The target was a PilZ domain-containing protein from unclassified Acidobacteriota.

Target sequence: MPEPNRRSSERRRVPRIKVDFPVTVNWGRKQYKWRAEEFSEYGILLVAPQKELVGQEISIQLTLEPPDTPLALQGMVVYSIAAGLGVRFKNVSPQQQAILTHYVQERGIGIAKPSSTKGKQPSA

Starting binder sequence: SKELKEFERILKEFKKLKSERYGKFLENAEKFLKMIKENNTPEKREQARTFLKYLRYYYERAKRAQEQ

In silico complex, binder last:
């Protein structure tokens, strides 16, 4: 049972957007090519079967829309669900934060229209 | 140096657009520029080259949004 920080209650409202782009993950000497399914300024959900990564630190490289410049991030794999691996970013620099926050904000505004999914509710 | 001049030039022009959508992004860009000027290492110059590509891309998008 994960224990959220008490101050994190204000951050539970951070928008998460649905995405579908390739992600390169490095763990030790292994490299994986997976796809992102959800994305926020604090983390990413990777479509990946590798449950043994939970608790491990990984390197993440993703390429957002033009300018096609890879963004290299560090993260901790914090959980595994049927859809994939939940990763929380670590040590995000100010220039990376600027890019992440803006990307999510822009996509969240454009995807704010409700999708009529059939009552399936992922845990928040 | 060349990257810093370009960074400053685009940032100045971007701010003239007075785009509310990019306000927070531009605040963070200014902080990064100040950090580079205070400690101009090769690593920070490489980070600036990478960031400049995003800065230029967002500036062009903001300009087009105002023209349409």
């Amino acid at each position: 049972m994960p224990e959220p920080n008490r101050r994190s209650s204000e951050r539970r409202r951070v928008p998460r957007i649905k995405v579908d782009f390739p992600v390169t993950v490095n763990w030790g000497r292994k490299q994986y090519k997976w796809r992102a399914e959800e994305f926020s300024e604090y983390g990413i959900l990777l479509v990946a079967p590798q449950k043994e990564l939970v608790g491990q630190e990984i390197s993440i490289q993703l390429t957002l829309e033009p300018p096609d410049t890879p963004l290299a991030l560090q993260g901790m794999v914090v959980y595994s669900i049927a859809a994939g691996l939940g990763v929380r970013f670590k040590n995000v620099s100010p220039q990376q934060q600027a890019i992440l926050t803006h990307y999510v904000q822009e996509r969240g505004i454009g995807i704010a229209k409700p999708s009529s999914t059939k009552g399936k509710q992922p845990s928040a | 140096s060349k990257e810093l001049k370009e960074f400053e030039r685009i940032l100045k022009e971007f701010k003239k657009l007075k785009s509310e959508r990019y306000g927070k992004f531009l605040e963070n860009a200014e902080k990064f520029l100040k950090m580079i000027k205070e400690n101009n290492t090769p690593e920070k110059r490489e980070q600036a080259r990478t960031f400049l590509k995003y800065l230029r891309y967002y500036y062009e998008r903001a300009k087009r949004a105002q023209e349409q």

All structures and binding changes described here were computed from predicted interfaces, and none was measured.

## Mutant 1: Tyr57 and Arg61

Tyr57→Asn and Arg61→His, placed together in the starting binder, shifted predicted binding unfavorably. On the binder's third helix, Tyr57 had hydrogen-bonded to target Glu65 and rested against Pro66 and Pro67, while Arg61 formed salt bridges with Glu65 and Glu106. Asn57 reached the backbone of target Asp68 and His61 met the prolines, but the salt bridges vanished and the binder shifted. Losing charge pairing plausibly hurt, although neither replacement was tested alone. The starting design remained the parent sequence, the best so far and the base for the next mutant.

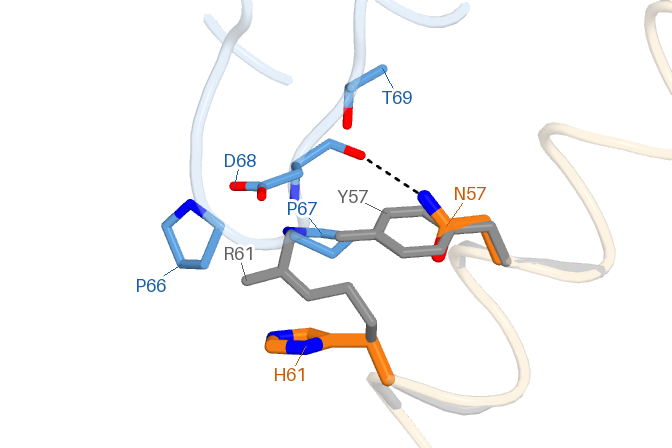
Tyr57→Asn and Arg61→His near target Pro66, Pro67, Asp68 and Thr69, with the old binder laid onto the new pose, old side chains gray, new ones orange and target residues blue. In every panel, a dashed line is a polar contact in that particular model; a bond that most other predictions lack is treated as absent in the text.

## Mutant 2: Phe51

For Phe51→Leu, predicted binding deteriorated relative to the parent sequence. The third-helix phenylalanine had lain across Gln95, Ala98 and Ile99 of a target helix. Leucine no longer reached Ala98, and polar contacts from binder Gln47 and Arg61 also lapsed. The broad ring probably covered this surface better, and it stayed.

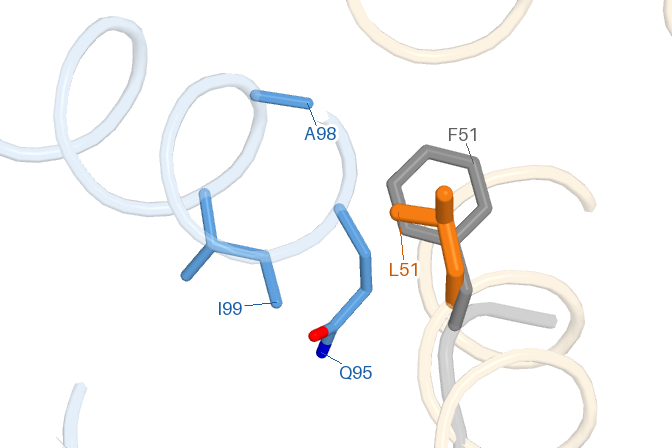
Phe51→Leu beside target Gln95, Ala98 and Ile99.

## Mutant 3: Lys24 and Phe25

According to the structural model, Lys24→Gln with Phe25→Glu greatly decreased binding. On the binder's second helix, Lys24 had only grazed target Thr101, whereas Phe25 sat against Ala98 and His102. The mutant could not be placed reliably on the target and was dropped. Putting a charge where a nonpolar ring had packed was the likelier problem, but the pair left that unproven.

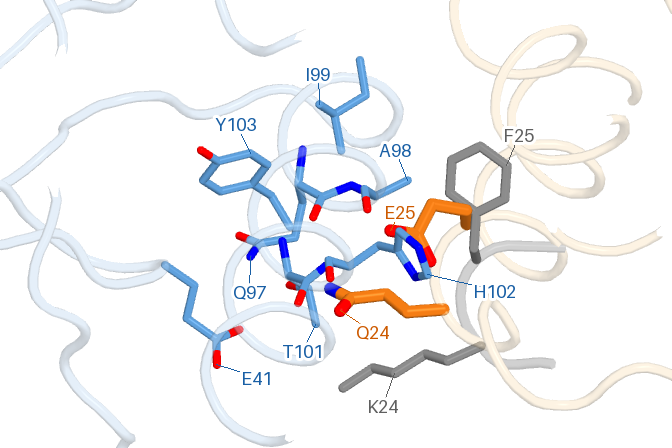
Phe25→Glu and Lys24→Gln laid onto the earlier pose, near target Ala98, Thr101 and His102.

## Mutant 4: Phe25

Much weaker binding was computed for Phe25→Ser. Again no trustworthy pose emerged, this time with Lys24 intact, so replacing the ring was sufficient to cause a large loss. Serine is uncharged, which suggested that the site by target Ala98 and His102 needed nonpolar bulk. Phe25 was retained.

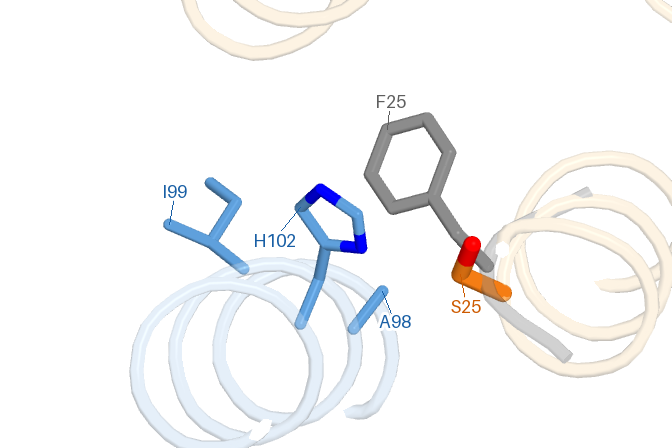
Phe25→Ser laid onto the earlier pose, beside target Ala98, Ile99 and His102.

## Mutant 5: Phe32

Phe32→Leu moved predicted binding in an unfavorable direction. Farther along the second helix, Phe32 had leaned on target Gln95, which leucine only brushed. Even a polar residue such as glutamine offers methylene groups for packing, and the ring apparently used them better. The parent sequence stood.

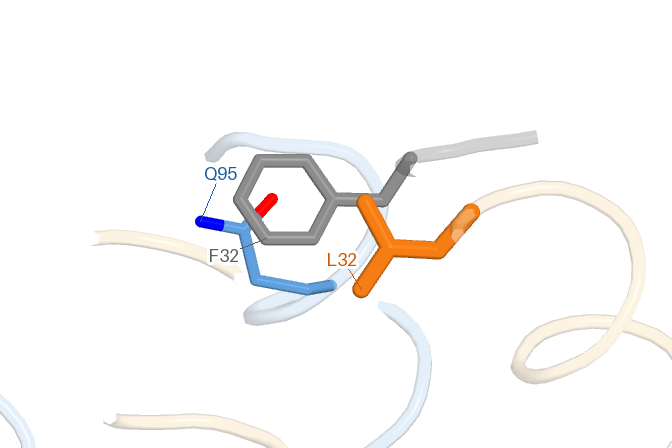
Phe32→Leu beside target Gln95.

## Mutant 6: Tyr22 and Gln47

With Tyr22→His and Gln47→Asp, predicted binding improved over the parent sequence. On the second helix, His22 lay against target His102 as tyrosine had, and on the third, Asp47 preserved the hydrogen bond to target Gln95. The backbone of binder Arg21 gained a hydrogen bond to target Gln105. A smaller ring may have let the helix settle, or the carboxylate may have been a stronger hydrogen-bond acceptor, but the effects could not be separated. Both replacements entered the parent sequence.

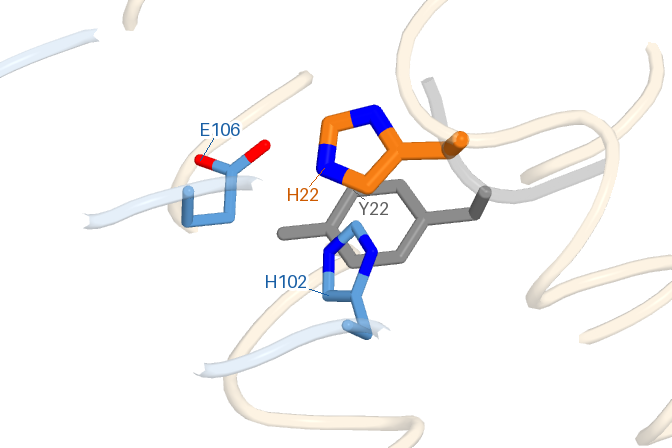
Tyr22→His near target His102 and Glu106.

## Mutant 7: Tyr57

In the model, Tyr57→Phe left binding essentially unaffected. Removing the hydroxyl removed the hydrogen bond to target Glu65, while the ring still rested on Glu65 and Pro66. That bond seemed to be worth little, as is common where water competes for the same partners. With no clear gain, Tyr57 stayed.

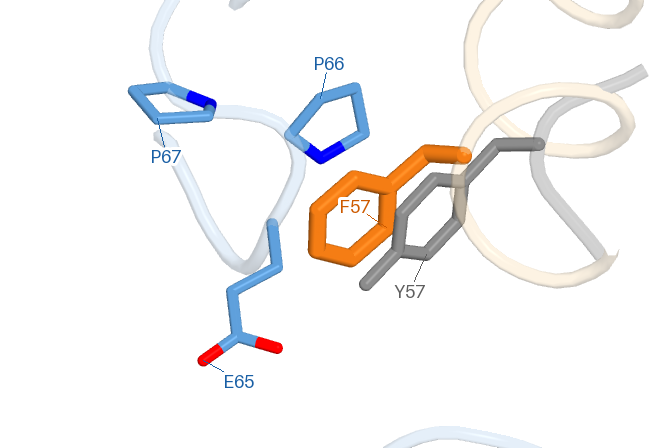
Tyr57→Phe beside target Glu65, Pro66 and Pro67.

## Mutant 8: Lys53

The calculation gave weaker binding for Lys53→Glu. This third-helix lysine had packed against target Pro67. Glutamate touched Thr69 instead, and binder Asp47 lost its hydrogen bond to Gln95. Because the target carries Glu65 and Asp68 in this stretch, a negative charge was probably unwelcome. Lys53 was kept.

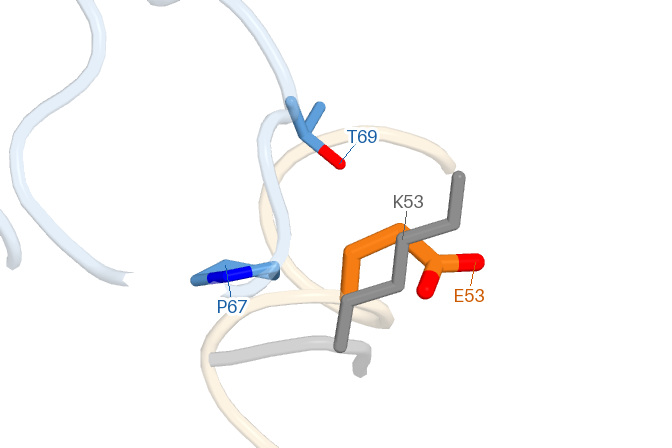
Lys53→Glu beside target Pro67 and Thr69.

## Mutant 9: Tyr54 and Arg61

Introducing Tyr54→His and Arg61→Thr shifted predicted binding sharply for the worse. Tyr54, on the third helix, had contacted target Pro67 and Ile99 and hydrogen-bonded to the backbone of Thr69, while Arg61 paired with Glu65. No dependable pose remained to inspect. A more polar ring near Ile99, the loss of the positive charge, or both could have been responsible. Neither replacement was kept.

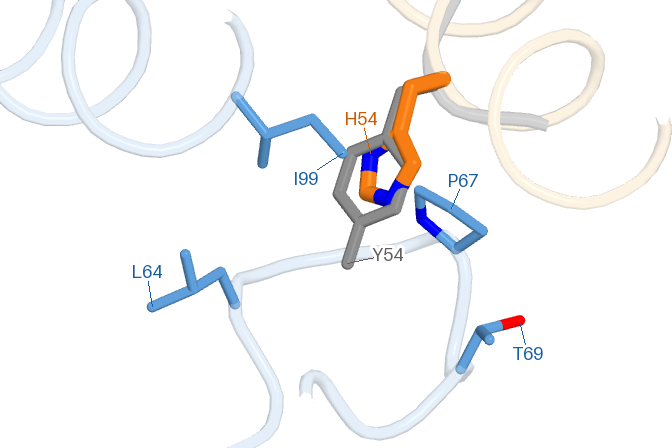
Tyr54→His laid onto the earlier pose, among target Leu64, Pro67, Thr69 and Ile99.

## Mutant 10: Lys53 and Tyr54

For Lys53→Tyr with Tyr54→Arg, predicted binding deteriorated severely. Both original residues had touched target Pro67, and the mutant's position on the target was uncertain. Arginine would bring a charge toward nonpolar Ile99, and tyrosine would replace a flexible, positive side chain beside the acidic loop. Either might have been costly, and the parent sequence was unchanged.

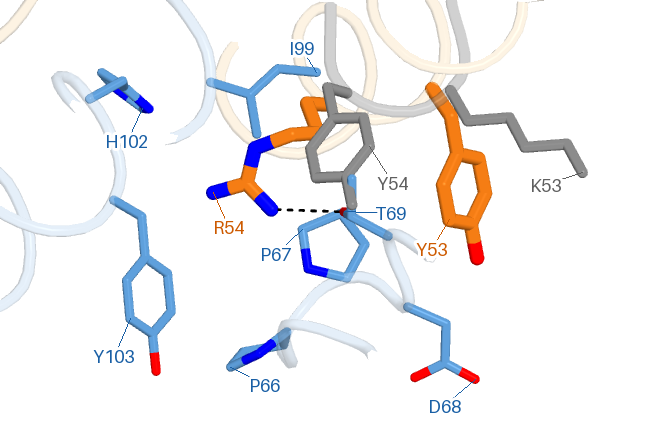
Tyr54→Arg and Lys53→Tyr near target Pro67, Asp68, Thr69 and Ile99.

## Mutant 11: Thr50

According to the model, Thr50→Ile increased binding. In the parent sequence, this third-helix threonine made only glancing contact with target Thr69. Isoleucine packed against it, while binder Lys53 gained contact with Thr69 and Tyr54 with Leu64. A slightly larger, nonpolar side chain apparently filled spare room beside the target strand. Ile50 was carried forward.

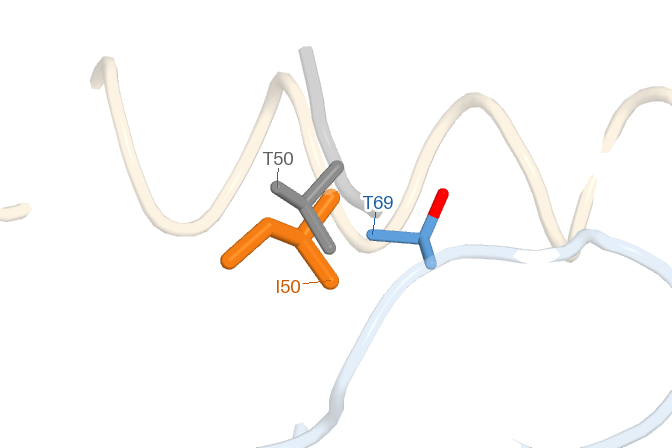
Thr50→Ile beside target Thr69.

## Mutant 12: Tyr54

Tighter binding was computed for Tyr54→Val. Valine gave up the tyrosine's contacts with target Leu64 and Pro67 and its hydrogen bond to the Thr69 backbone, but packed against Thr69 and Ile99. Around it, binder Phe51 gained contact with Ala98, Lys53 hydrogen-bonded to the Asp68 backbone, and Ile50 left Thr69 and lay against Pro70.

A compact nonpolar residue may have let the helix seat better. The earlier mutants carrying polar histidine or arginine here were consistent with that reading, though each had a second replacement. Val54 joined the parent sequence.

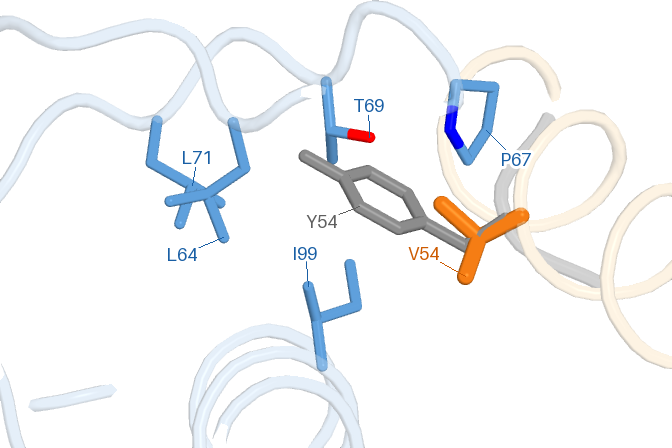
Tyr54→Val among target Leu64, Pro67, Thr69, Leu71 and Ile99.

## Mutant 13: Ile50

Placed in the parent sequence, Ile50→Phe shifted predicted binding very unfavorably. Isoleucine had rested on target Pro70, whereas phenylalanine yielded no reliable pose. Taken with the earlier threonine, this suggested room for a medium nonpolar side chain but not for a large, rigid ring. Ile50 stayed.

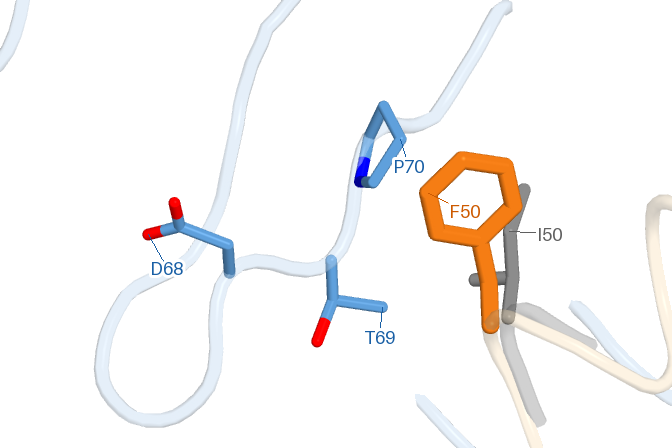
Ile50→Phe near target Asp68, Thr69 and Pro70.

## Mutant 14: Arg21

With Arg21→His, predicted binding fell far below that of the parent sequence. Arg21, on the second helix, had formed a salt bridge with target Glu106 and a backbone hydrogen bond to Gln105. Histidine kept the backbone bond, added hydrogen bonds to both residues, and packed against them and Ile109. Binder Asp47 now bonded to Gln95 through backbone instead. The richer contacts did not explain so large a loss, but the missing charge pair was a plausible cause. Arg21 was retained.

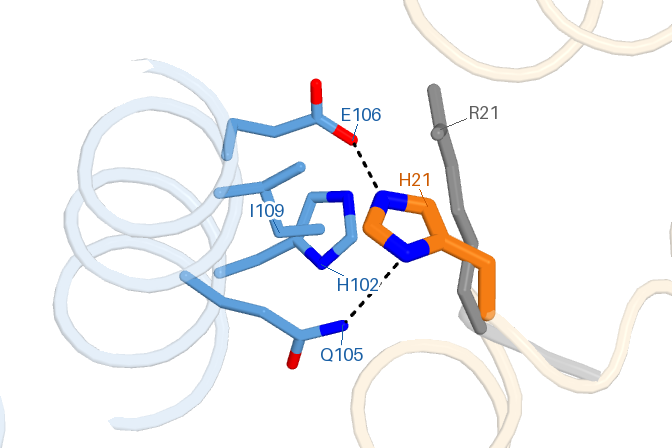
Arg21→His beside target His102, Gln105, Glu106 and Ile109.

## Mutant 15: Asn28

The model indicated that Asn28→Thr left binding about the same. Both side chains touched target Ala98 from the second helix. Binder His22 gained a hydrogen bond to His102 while Phe51 lost contact with Ala98, changes that may have offset each other. Asn28 remained.

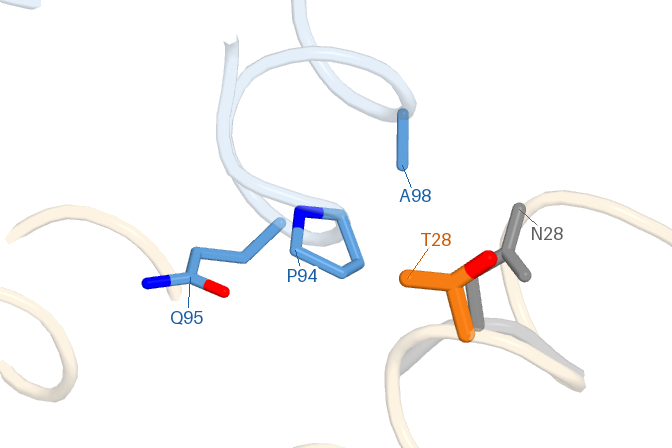
Asn28→Thr near target Pro94, Gln95 and Ala98.

## Mutant 16: Arg21 and Phe32

Far weaker binding was computed for Arg21→Phe with Phe32→Leu. Phe21 lay against target His102, Gln105 and Glu106 but lost both the salt bridge and the backbone hydrogen bond. Leu32 still met Gln95, while binder Asp47 lost its bond to that residue. Phe32→Leu had already hurt on its own in an earlier parent, so the blame could not be assigned, although the result again fit a need for charge at position 21. Neither replacement was adopted.

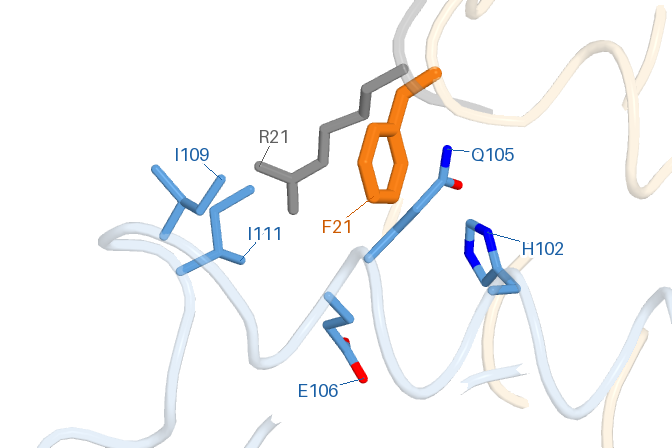
Arg21→Phe beside target His102, Gln105, Glu106 and Ile109.

## The final design

Mutant 12 was the best overall, carrying Tyr22→His, Gln47→Asp, Thr50→Ile and Tyr54→Val. Its interface was modelled with confidence, and its predicted binding was far better than that of the starting binder.

Final sequence: SKELKEFERILKEFKKLKSERHGKFLENAEKFLKMIKENNTPEKREDARIFLKVLRYYYERAKRAQEQ

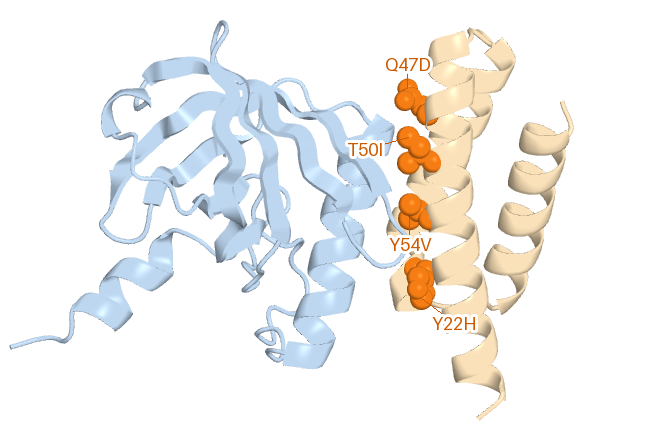
The whole final complex, with the target pale blue, the binder pale orange and the side chains that differ from the start as orange spheres.

Along the target helix bearing Gln95, Ala98, Ile99 and His102, the predictions favored aromatic bulk from binder Phe25, Phe32 and Phe51. Leucine fell short at 32 and 51, and mutants with polar residues at 25 fared far worse. His22 against target His102 and Asp47 bonded to Gln95 were favored as a pair.

Toward target Thr69 and Pro70, the predictions favored compact nonpolar side chains, with binder Ile50 and Val54 outperforming the aromatic residues tried there. Positive charge was preferred near the target's acidic residues, with binder Arg21 at Glu106 and Lys53 beside Asp68. Arg61 seemed prudent to keep, though it was never replaced alone and made no salt bridge in the final model. Binder positions 28 and 57 tolerated conservative replacements.

The predictions argued against shrinking the phenylalanines, putting a ring at binder position 50, placing an acid at 53, or trading the Arg21 salt bridge for neutral contacts, however plentiful.